# Side-chain swaps in a nanobody against MobL

The target was mobilization protein MobL from Alphaproteobacteria.

Target sequence: MASYHLSAKAVSRSTGRSAVGAAAYRSGERLTNERDGVTHDYTRKGGVLSSFIVAPAGAEAWASDRSGLWNRAEAAEARKDAKVAREYELALPAELSAPEREALARQFAEAVVERFGVVADVALHAPHREGDQRNWHAHILTTTRAANENGLGAKTRVLDSPKTSGVEIEALRELWAKQVNAALERARETVRVDHRSFARRDAERGFDPRDRIRPPGCSPWPCRHGDRAAGSS

Starting nanobody, numbered sequentially along the chain: QVQLQESGGGLVQAGGSLRLSCAASGIIFRYAGAAWYRQTPGKQRERIAIIYRYGGKSYVDSVKGRFTISRDDAKNTMYLQMNSLIPEDTAVYYCNLTDLDLVPKENFWGRGTQVTVSS

Structure prediction before any mutation:
């Protein structure tokens, strides 16, 4: 059964976080934050399957160095309460192969990069040993600033403004569902996901008589994760 | 249904300027990726400038400092201001828009406009 999950939040100095620390944890690496001299060493962290950086055109040469990238992100912010990165957490379908899950995560990161001109640092994680063994996921850490050949530039304020960020995040949530469903279709899976909540999906269906006769894409009722339009496998 | 209309090409002497425009219809421009490409005979089409949704602009080294990409979302139009033109800038210039809301994403291309820079 395919699950839908996309969460988005800021990495902020006001909560004691740094972009370098966040990147080190997600990639399972040792990175030193030059701003404060703190070394973050997660080289003993298990469950990191792979990591890679997606950069906008022109920024590839300098942005491909993870330590350099995130130290530039820290250096670009003067305020002690700055938002230094944005992070996305994505559920990857267990029905896909490992290469298919990586390609899917790359596809979403590429879309974010193309849409906003930010750099994306992607890490694929295995399910936690003691948790749900179907919980494959990706972490995507993005710069808050657009990137070009000269480094980091202007803040991508459309993602920070109360007037616009909700619309943009909803658009990303819908895109993720479409990309997941296209990947499942290519893998010949019949399960699907929907970015809307169960309550919102039911409200948008109205009085569909089929929902009273059969479960609406979930079995058994109620679903614990996401929604399926149809099931098989 | 998506249509791109380029204008502003032509013949210009070295050192001169041109302004290319690309008007788009059939696409919600504010979500599109926008870029200018050019192609010289015998070479592959190259992206020379890109403008992101709310962020940076990027240029290849050969045009940096001379060309400026810009976009007017209200008019659904993209521009390329080309200054200090040199004969090596002679090419067909293409407007490119990418619908980032489609899966798979789709690229849309203009027919191209010829720019010829005489020495």
């Amino acid at each position: 059964m395919a699950s839908y999950h996309l969460s988005a939040k800021a990495v902020s100095r006001s909560t004691g976080r740094s972009a370098v620390g966040a990147a080190a944890y997600r990639s399972g690496e040792r990175l030193t934050n030059e701003r404060d001299g703190v070394t973050h060493d997660y080289t003993r962290k298990g469950g990191v399957l792979s990591s890679f950086i997606v950069a906008p055109a022109g920024a590839e040469a300098w942005a491909s160095d993870r330590s350099g990238l995130w130290n530039r992100a820290e250096a670009a912010e003067a305020r002690k309460d700055a938002k230094v990165a944005r992070e996305y957490e994505l559920a990857l379908p267990a029905e896909l192969s490992a290469p298919e899950r990586e390609a899917l995560a790359r596809q979403f990161a590429e879309a974010v990069v193309e849409r906003f001109g930010v750099v994306a640092d992607v890490a694929l994680h295995a399910p936690h040993r003691e948790g749900d063994q179907r919980n494959w996921h990706a972490h995507i850490l993005t710069t808050t600033r657009a990137a070009n050949e000269n480094g980091l530039g202007a803040k991508t304020r459309v993602l920070d403004s109360p007037k616009t960020s909700g619309v943009e995040i909803e658009a990303l949530r819908e895109l993720w569902a479409k990309q997941v469903n296209a990947a499942l279709e290519r893998a010949r899976e019949t399960v699907r996901v929907d970015h809307r909540s169960f309550a919102r999906r039911d409200a948008e269906r109205g009085f569909d008589p089929r929902d009273r006769i059969r479960p609406p894409g979930c079995s058994p009722w109620p679903c614990r994760h996401g929604d399926r339009a149809a099931g098989s496998s | 249904q998506v249509q791109l209309q380029e204008s502003g090409g032509g013949l210009v002497q070295a050192g001169g300027s041109l302004r290319l425009s690309c008007a788009a219809s059939g696409i919600i421009f504010r979500y599109a990726g926008a870029a200018w490409y050019r192609q010289t005979p015998g070479k592959q089409r190259e992206r020379i400038a890109i403008i992101y949704r709310y962020g940076g602009k990027s240029y290849v080294d050969s045009v940096k400092g001379r060309f400026t990409i810009s976009r007017d979302d209200a008019k659904n139009t993209m521009y390329l201001q080309m200054n200090s033109l040199i004969p090596e800038d002679t090419a067909v210039y293409y407007c490119n828009l990418t619908d980032l809301d489609l899966v798979p994403k789709e690229n849309f291309w203009g027919r191209g406009t010829q720019v010829t820079v005489s020495s």

All structures and binding effects here were computed, not measured.

## Phenylalanine in place of Tyr31

With phenylalanine replacing Tyr31 in CDR1, predicted affinity decreased. The tyrosine had made no lasting contact with the target, and the variant could not be placed reliably, so the contacts did not explain the drop. The swap removed only a hydroxyl, which may mean that polarity was useful here. The starting design remained the parent.

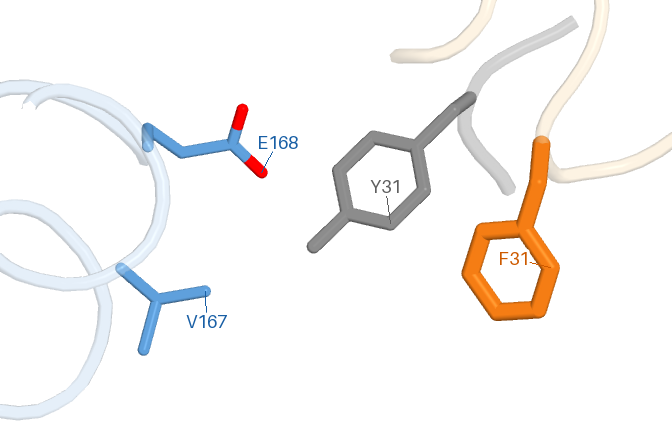
Phenylalanine (orange) in place of Tyr31 (gray), with target residues Val167 and Glu168 in blue. These views use one predicted model apiece and draw its polar contacts as dashes; some don't hold up in repeat predictions, and the text doesn't count them.

## Methionine in place of Tyr52, leucine in place of Gly55

With methionine in place of Tyr52 and leucine in place of Gly55, both in CDR2, the binder was predicted to underperform the parent. Tyr52 had rested against the target's Glu114, Phe116 and Gly117, while Gly55 had no regular partner. The variant had no dependable binding mode. Losing the flat ring or crowding the loop at a flexible glycine could each have hurt, and neither swap was kept.

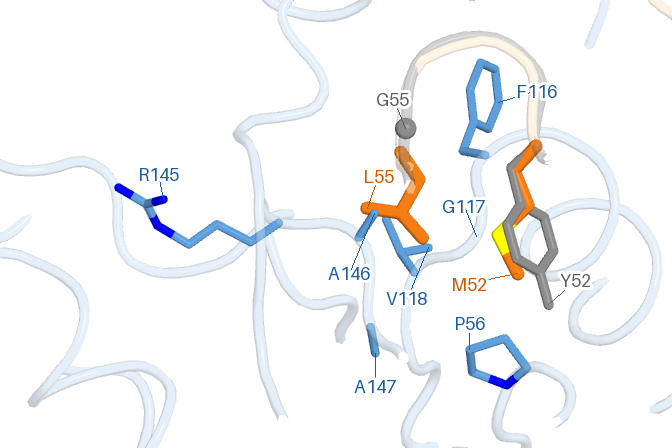
Methionine in place of Tyr52 and leucine in place of Gly55, overlaid on the parent's pose, with target residues including Pro56, Phe116, Gly117 and Ala146.

## Arginine in place of Tyr31

As for arginine in place of Tyr31, the binder ended up binding far better in the prediction. Where tyrosine had lacked a stable contact, arginine grazed the target's Ala171, and the binder's Ser58 gained packing against target Ala57. Those contacts seemed small for such a gain. A positive charge near the target's acidic Glu168 may have helped, although no salt bridge appeared. This variant became the parent.

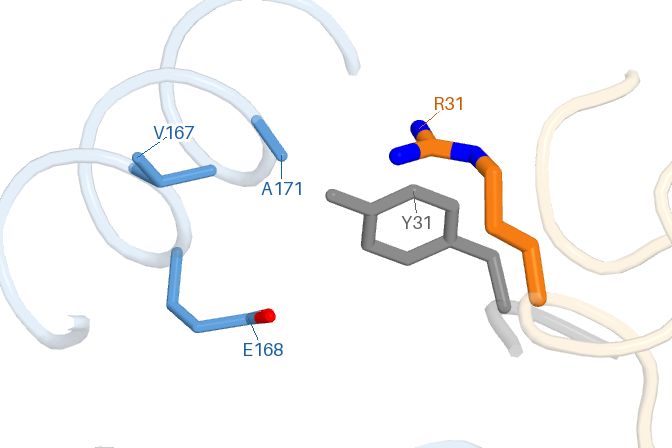
Arginine in place of Tyr31, with target residues Val167, Glu168 and Ala171.

## Methionine in place of Ser58, phenylalanine in place of Leu100

As a result of putting methionine in place of Ser58 in CDR2 and phenylalanine in place of Leu100 in CDR3, computed affinity fell sharply. Serine had hydrogen-bonded to the target's Ala57 backbone and Glu149, whereas methionine only lay against target Gly58, Ala59, Asn148 and Glu149. Phenylalanine kept leucine's contact with target Glu114 but lost its packing and backbone hydrogen bond to Arg115.

The binder also lost hydrogen bonds from Tyr52 and Lys57, and the salt bridge from Lys105 to target Glu114. The extra bulk may have shifted the whole interface, though neither swap could be blamed alone. Both were dropped.

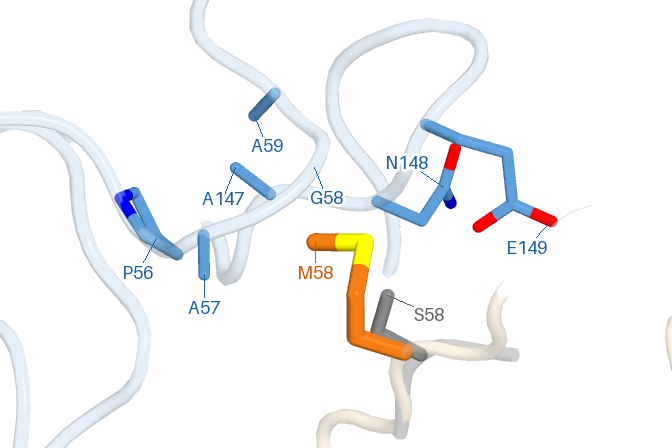
Methionine in place of Ser58, with target residues including Ala57, Gly58, Asn148 and Glu149.

## Methionine in place of Arg31

With methionine in place of Arg31, the modelled binder fell far short of the parent. The light touch on target Ala171 disappeared, as did the binder's Lys57 backbone hydrogen bond to target Asn148 and its Ser58 packing on target Ala57. Methionine is long and flexible but uncharged, which suggested that arginine's charged tip mattered more than its reach. Arg31 stayed.

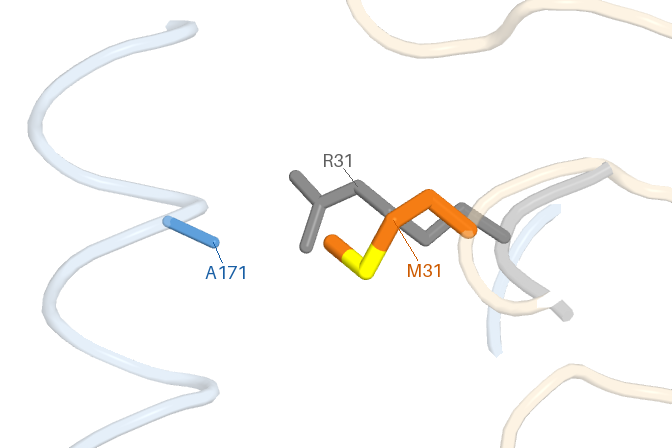
Methionine in place of Arg31, with target residue Ala171.

## Aspartate in place of Tyr54, phenylalanine in place of Leu100

Given aspartate in place of Tyr54 in CDR2 and phenylalanine in place of Leu100, the binder ended up with much weaker predicted binding. Tyr54 had leaned on the target's Phe116, Val158 and Glu168 and hydrogen-bonded to that glutamate, while Leu100 had covered target Glu114 and Arg115. No trustworthy pose emerged for the variant.

Aspartate plausibly suited neither the hydrophobic patch nor the acid beside it. However, Phe100 had also been part of an earlier losing pair and could have contributed. The parent was retained.

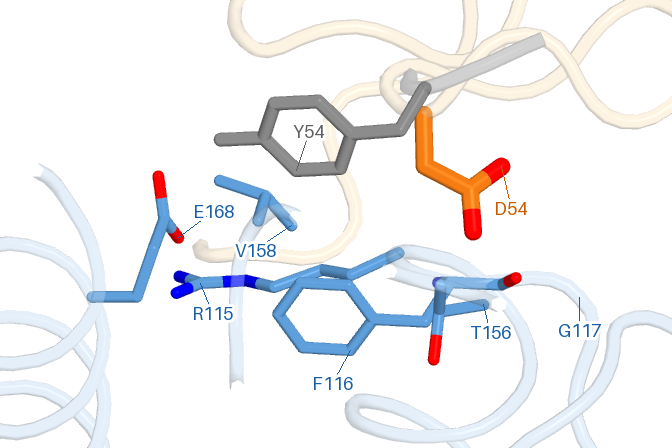
Aspartate in place of Tyr54, overlaid on the parent's pose, with target residues including Phe116, Val158 and Glu168.

## Alanine in place of Tyr52

As a result of putting alanine in place of Tyr52, predicted affinity dropped steeply. In the parent, this tyrosine had spanned the target's Pro56, Glu114, Phe116 and Gly117 and hydrogen-bonded to the Ala57 backbone. A methyl group could supply neither that surface nor that bond, which probably explained why the variant found no convincing placement. Tyr52 was kept.

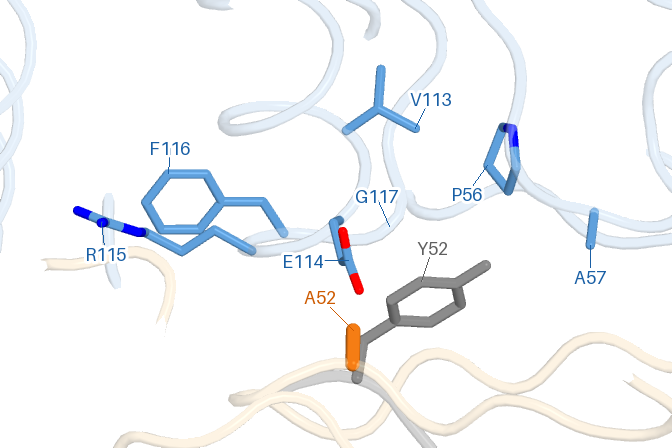
Alanine in place of Tyr52, with target residues including Pro56, Ala57, Glu114 and Phe116.

## Tyrosine in place of Lys105

With tyrosine in place of Lys105 in CDR3, the binder was predicted to underperform the parent by a wide margin. Lysine had lain against the target's Glu114 and formed a salt bridge with it. The variant's pose was too uncertain to assign contacts, but a neutral ring cannot replace a charge pair, so that was the likely cost. The swap was discarded.

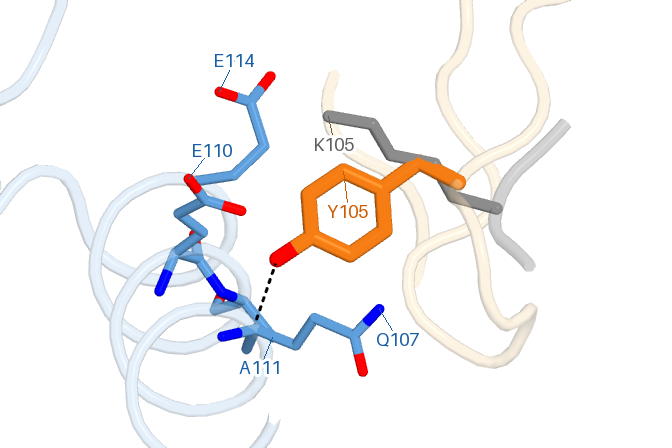
Tyrosine in place of Lys105, with target residues Gln107, Glu110, Ala111 and Glu114.

## Tryptophan in place of Tyr52, proline in place of Gly56

As for tryptophan in place of Tyr52 and proline in place of Gly56, both in CDR2, modelled binding ended up far worse. Tryptophan still reached the target's Pro56, Glu114 and Gly117, but lacked the Phe116 contact and the hydrogen bond to Ala57. Proline pressed against target Ala146, which glycine had only brushed.

The binder's Lys57 also lost its bond to target Asn148, and Ser58 lost its packing on target Ala57. A larger ring, a stiffer backbone or both may have unseated the loop. Neither swap was carried forward.

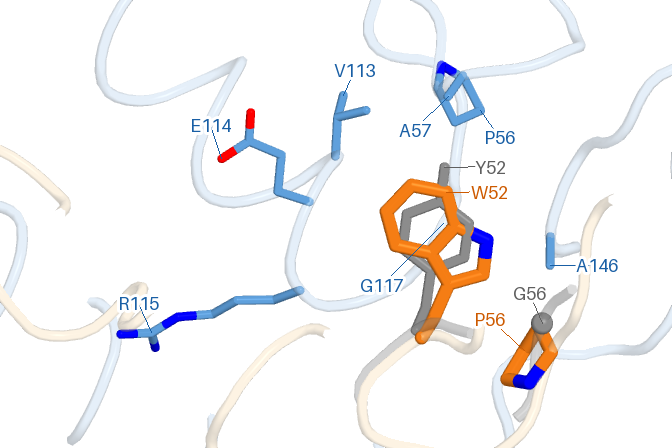
Tryptophan in place of Tyr52 and proline in place of Gly56, with target residues including Pro56, Glu114, Gly117 and Ala146.

## Lysine in place of Arg53

With lysine replacing Arg53 in CDR2, computed affinity decreased greatly. Lysine preserved the salt bridge to target Glu168. It gave up arginine's packing and backbone-to-backbone hydrogen bond with target Arg115, along with the close approach of their like charges, and the binder's Ser58 stopped packing on target Ala57. Positive charge alone was apparently not enough at this position, and the parent stood.

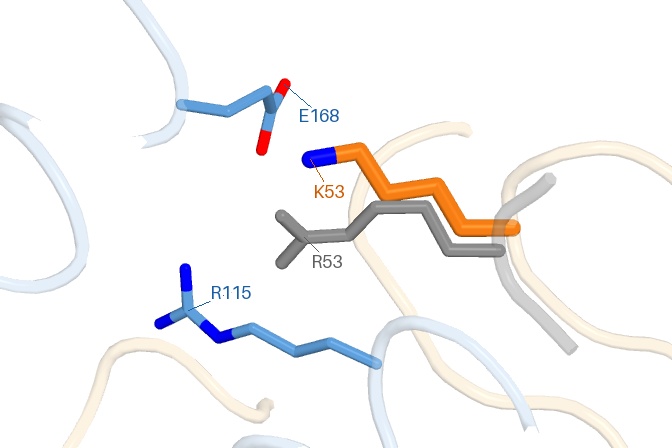
Lysine in place of Arg53, with target residues Arg115 and Glu168.

## Threonine in place of Val103

With threonine in place of Val103 in CDR3, the binder trailed far behind the parent in predicted affinity. Valine had nestled against Lys178 and Gln179 on a target helix, and the variant could not be positioned with confidence. Threonine has nearly the same shape but trades a methyl for a hydroxyl, so this contact probably depended on a nonpolar surface. Val103 remained.

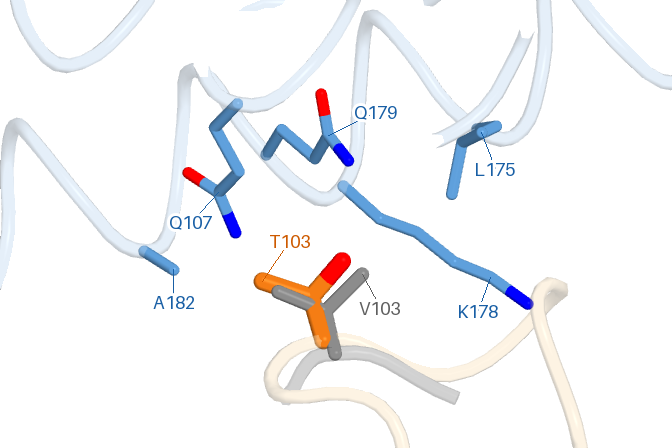
Threonine in place of Val103, with target residues including Leu175, Lys178, Gln179 and Ala182.

## Glutamine in place of Arg53, isoleucine in place of Lys57

As for glutamine in place of Arg53 and isoleucine in place of Lys57, both in CDR2, the binder ended up with better predicted binding. Glutamine hydrogen-bonded to target Glu168, and the binder's Arg31 took over the salt bridge to it. The contacts between position 53 and target Arg115 went away, including the like-charge pairing. Isoleucine kept lysine's backbone hydrogen bond to target Asn148.

Unlike lysine, a neutral residue at 53 may have left Glu168 free to pair with Arg31, but the gain could not be assigned to either swap alone. Both went into the new parent.

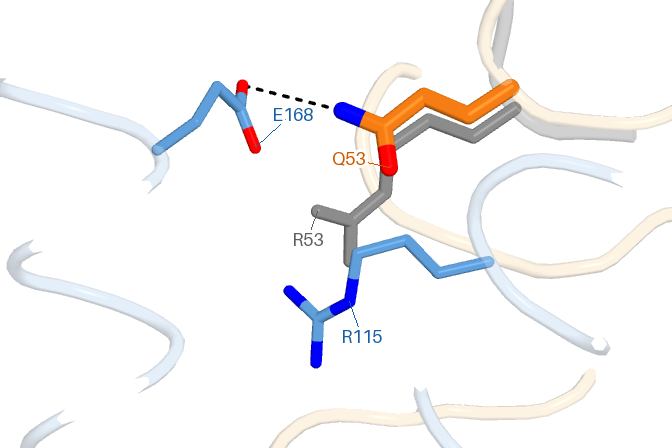
Glutamine in place of Arg53, with target residues Arg115 and Glu168.

## Asparagine in place of Ser58

As a result of putting asparagine in place of Ser58, expected affinity fell heavily. Serine had fitted against target Ala57 and hydrogen-bonded to its backbone and to Glu149, while asparagine merely skimmed Ala57. The binder's Ile57 and Tyr59 lost their backbone bonds to target Asn148 and Glu149, and Tyr52 came off target Phe116. Even a modestly larger polar side chain seemed too much for this spot, so Ser58 stayed.

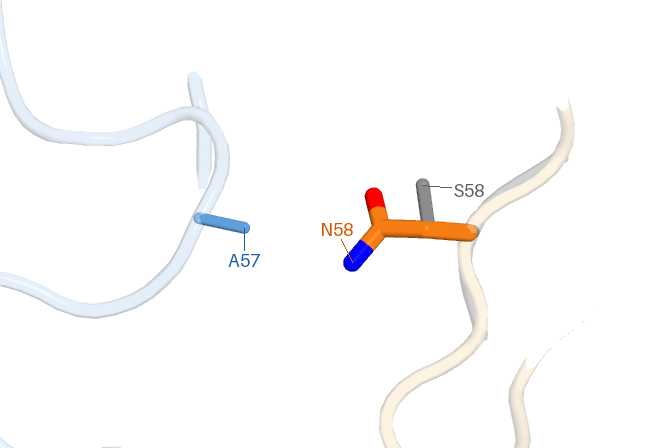
Asparagine in place of Ser58, with the parent overlaid on the variant's pose and target residue Ala57 shown.

## Alanine in place of Tyr54

With alanine in place of Tyr54, the binder was predicted to outperform the parent. Tyrosine had contacted the target's Phe116, Val158 and Glu168, whereas alanine sat against Phe116 and Thr156. The salt bridge to Glu168 passed from the binder's Arg31 to its Arg30. Arg31 settled onto target Ala171, and Tyr52 gained packing on target Arg115. Removing the ring may have let these neighbours fit better, outweighing its lost hydrogen bond to Glu168. The swap was kept.

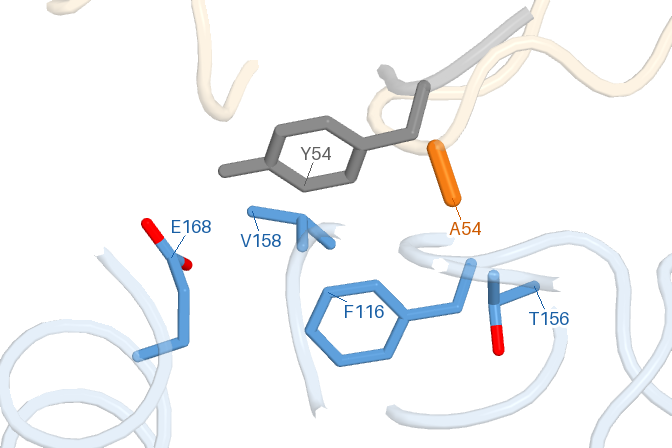
Alanine in place of Tyr54, with target residues Phe116, Thr156, Val158 and Glu168.

## The final design and what MobL wanted

The best design combined Arg31, Gln53, Ala54 and Ile57. It was predicted to bind far better than the starting nanobody, with a confidently modelled interface.

Final sequence: QVQLQESGGGLVQAGGSLRLSCAASGIIFRRAGAAWYRQTPGKQRERIAIIYQAGGISYVDSVKGRFTISRDDAKNTMYLQMNSLIPEDTAVYYCNLTDLDLVPKENFWGRGTQVTVSS

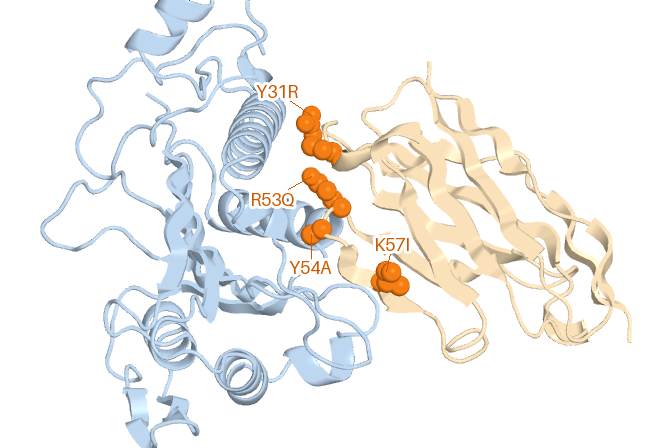
The final complex, with the target in pale blue, the binder in pale orange and the side chains that differ from the start as orange spheres.

The predictions favored a CDR2 built around tyrosine at 52, covering the target's Glu114 to Gly117, and a small serine at 58, bonding to target Ala57 and Glu149. Alanine at 54 was enough against target Phe116. Glutamine at 53, favored together with isoleucine at 57, bonded to target Glu168 and in the final model also engaged Arg115. In CDR1, they favored positive charge near target Glu168, with arginine at 31 and the unchanged Arg30 making the final salt bridge.

In CDR3, the models favored keeping nonpolar Val103 against target Lys178 and Gln179, and positive Lys105 against target Glu114. The binder's Leu100 and Asp101 held target Arg115, and framework Lys64 paired with target Glu149, although none of those three was tested alone.

The predictions argued against nonpolar residues at 31, alanine at 52, lysine at 53, asparagine at 58, threonine at 103 and tyrosine at 105. Other replacements for Tyr52, methionine at 58, aspartate at 54, phenylalanine at 100 and loss of the glycines at 55 and 56 were disfavored only within paired swaps, so the case against each was weaker.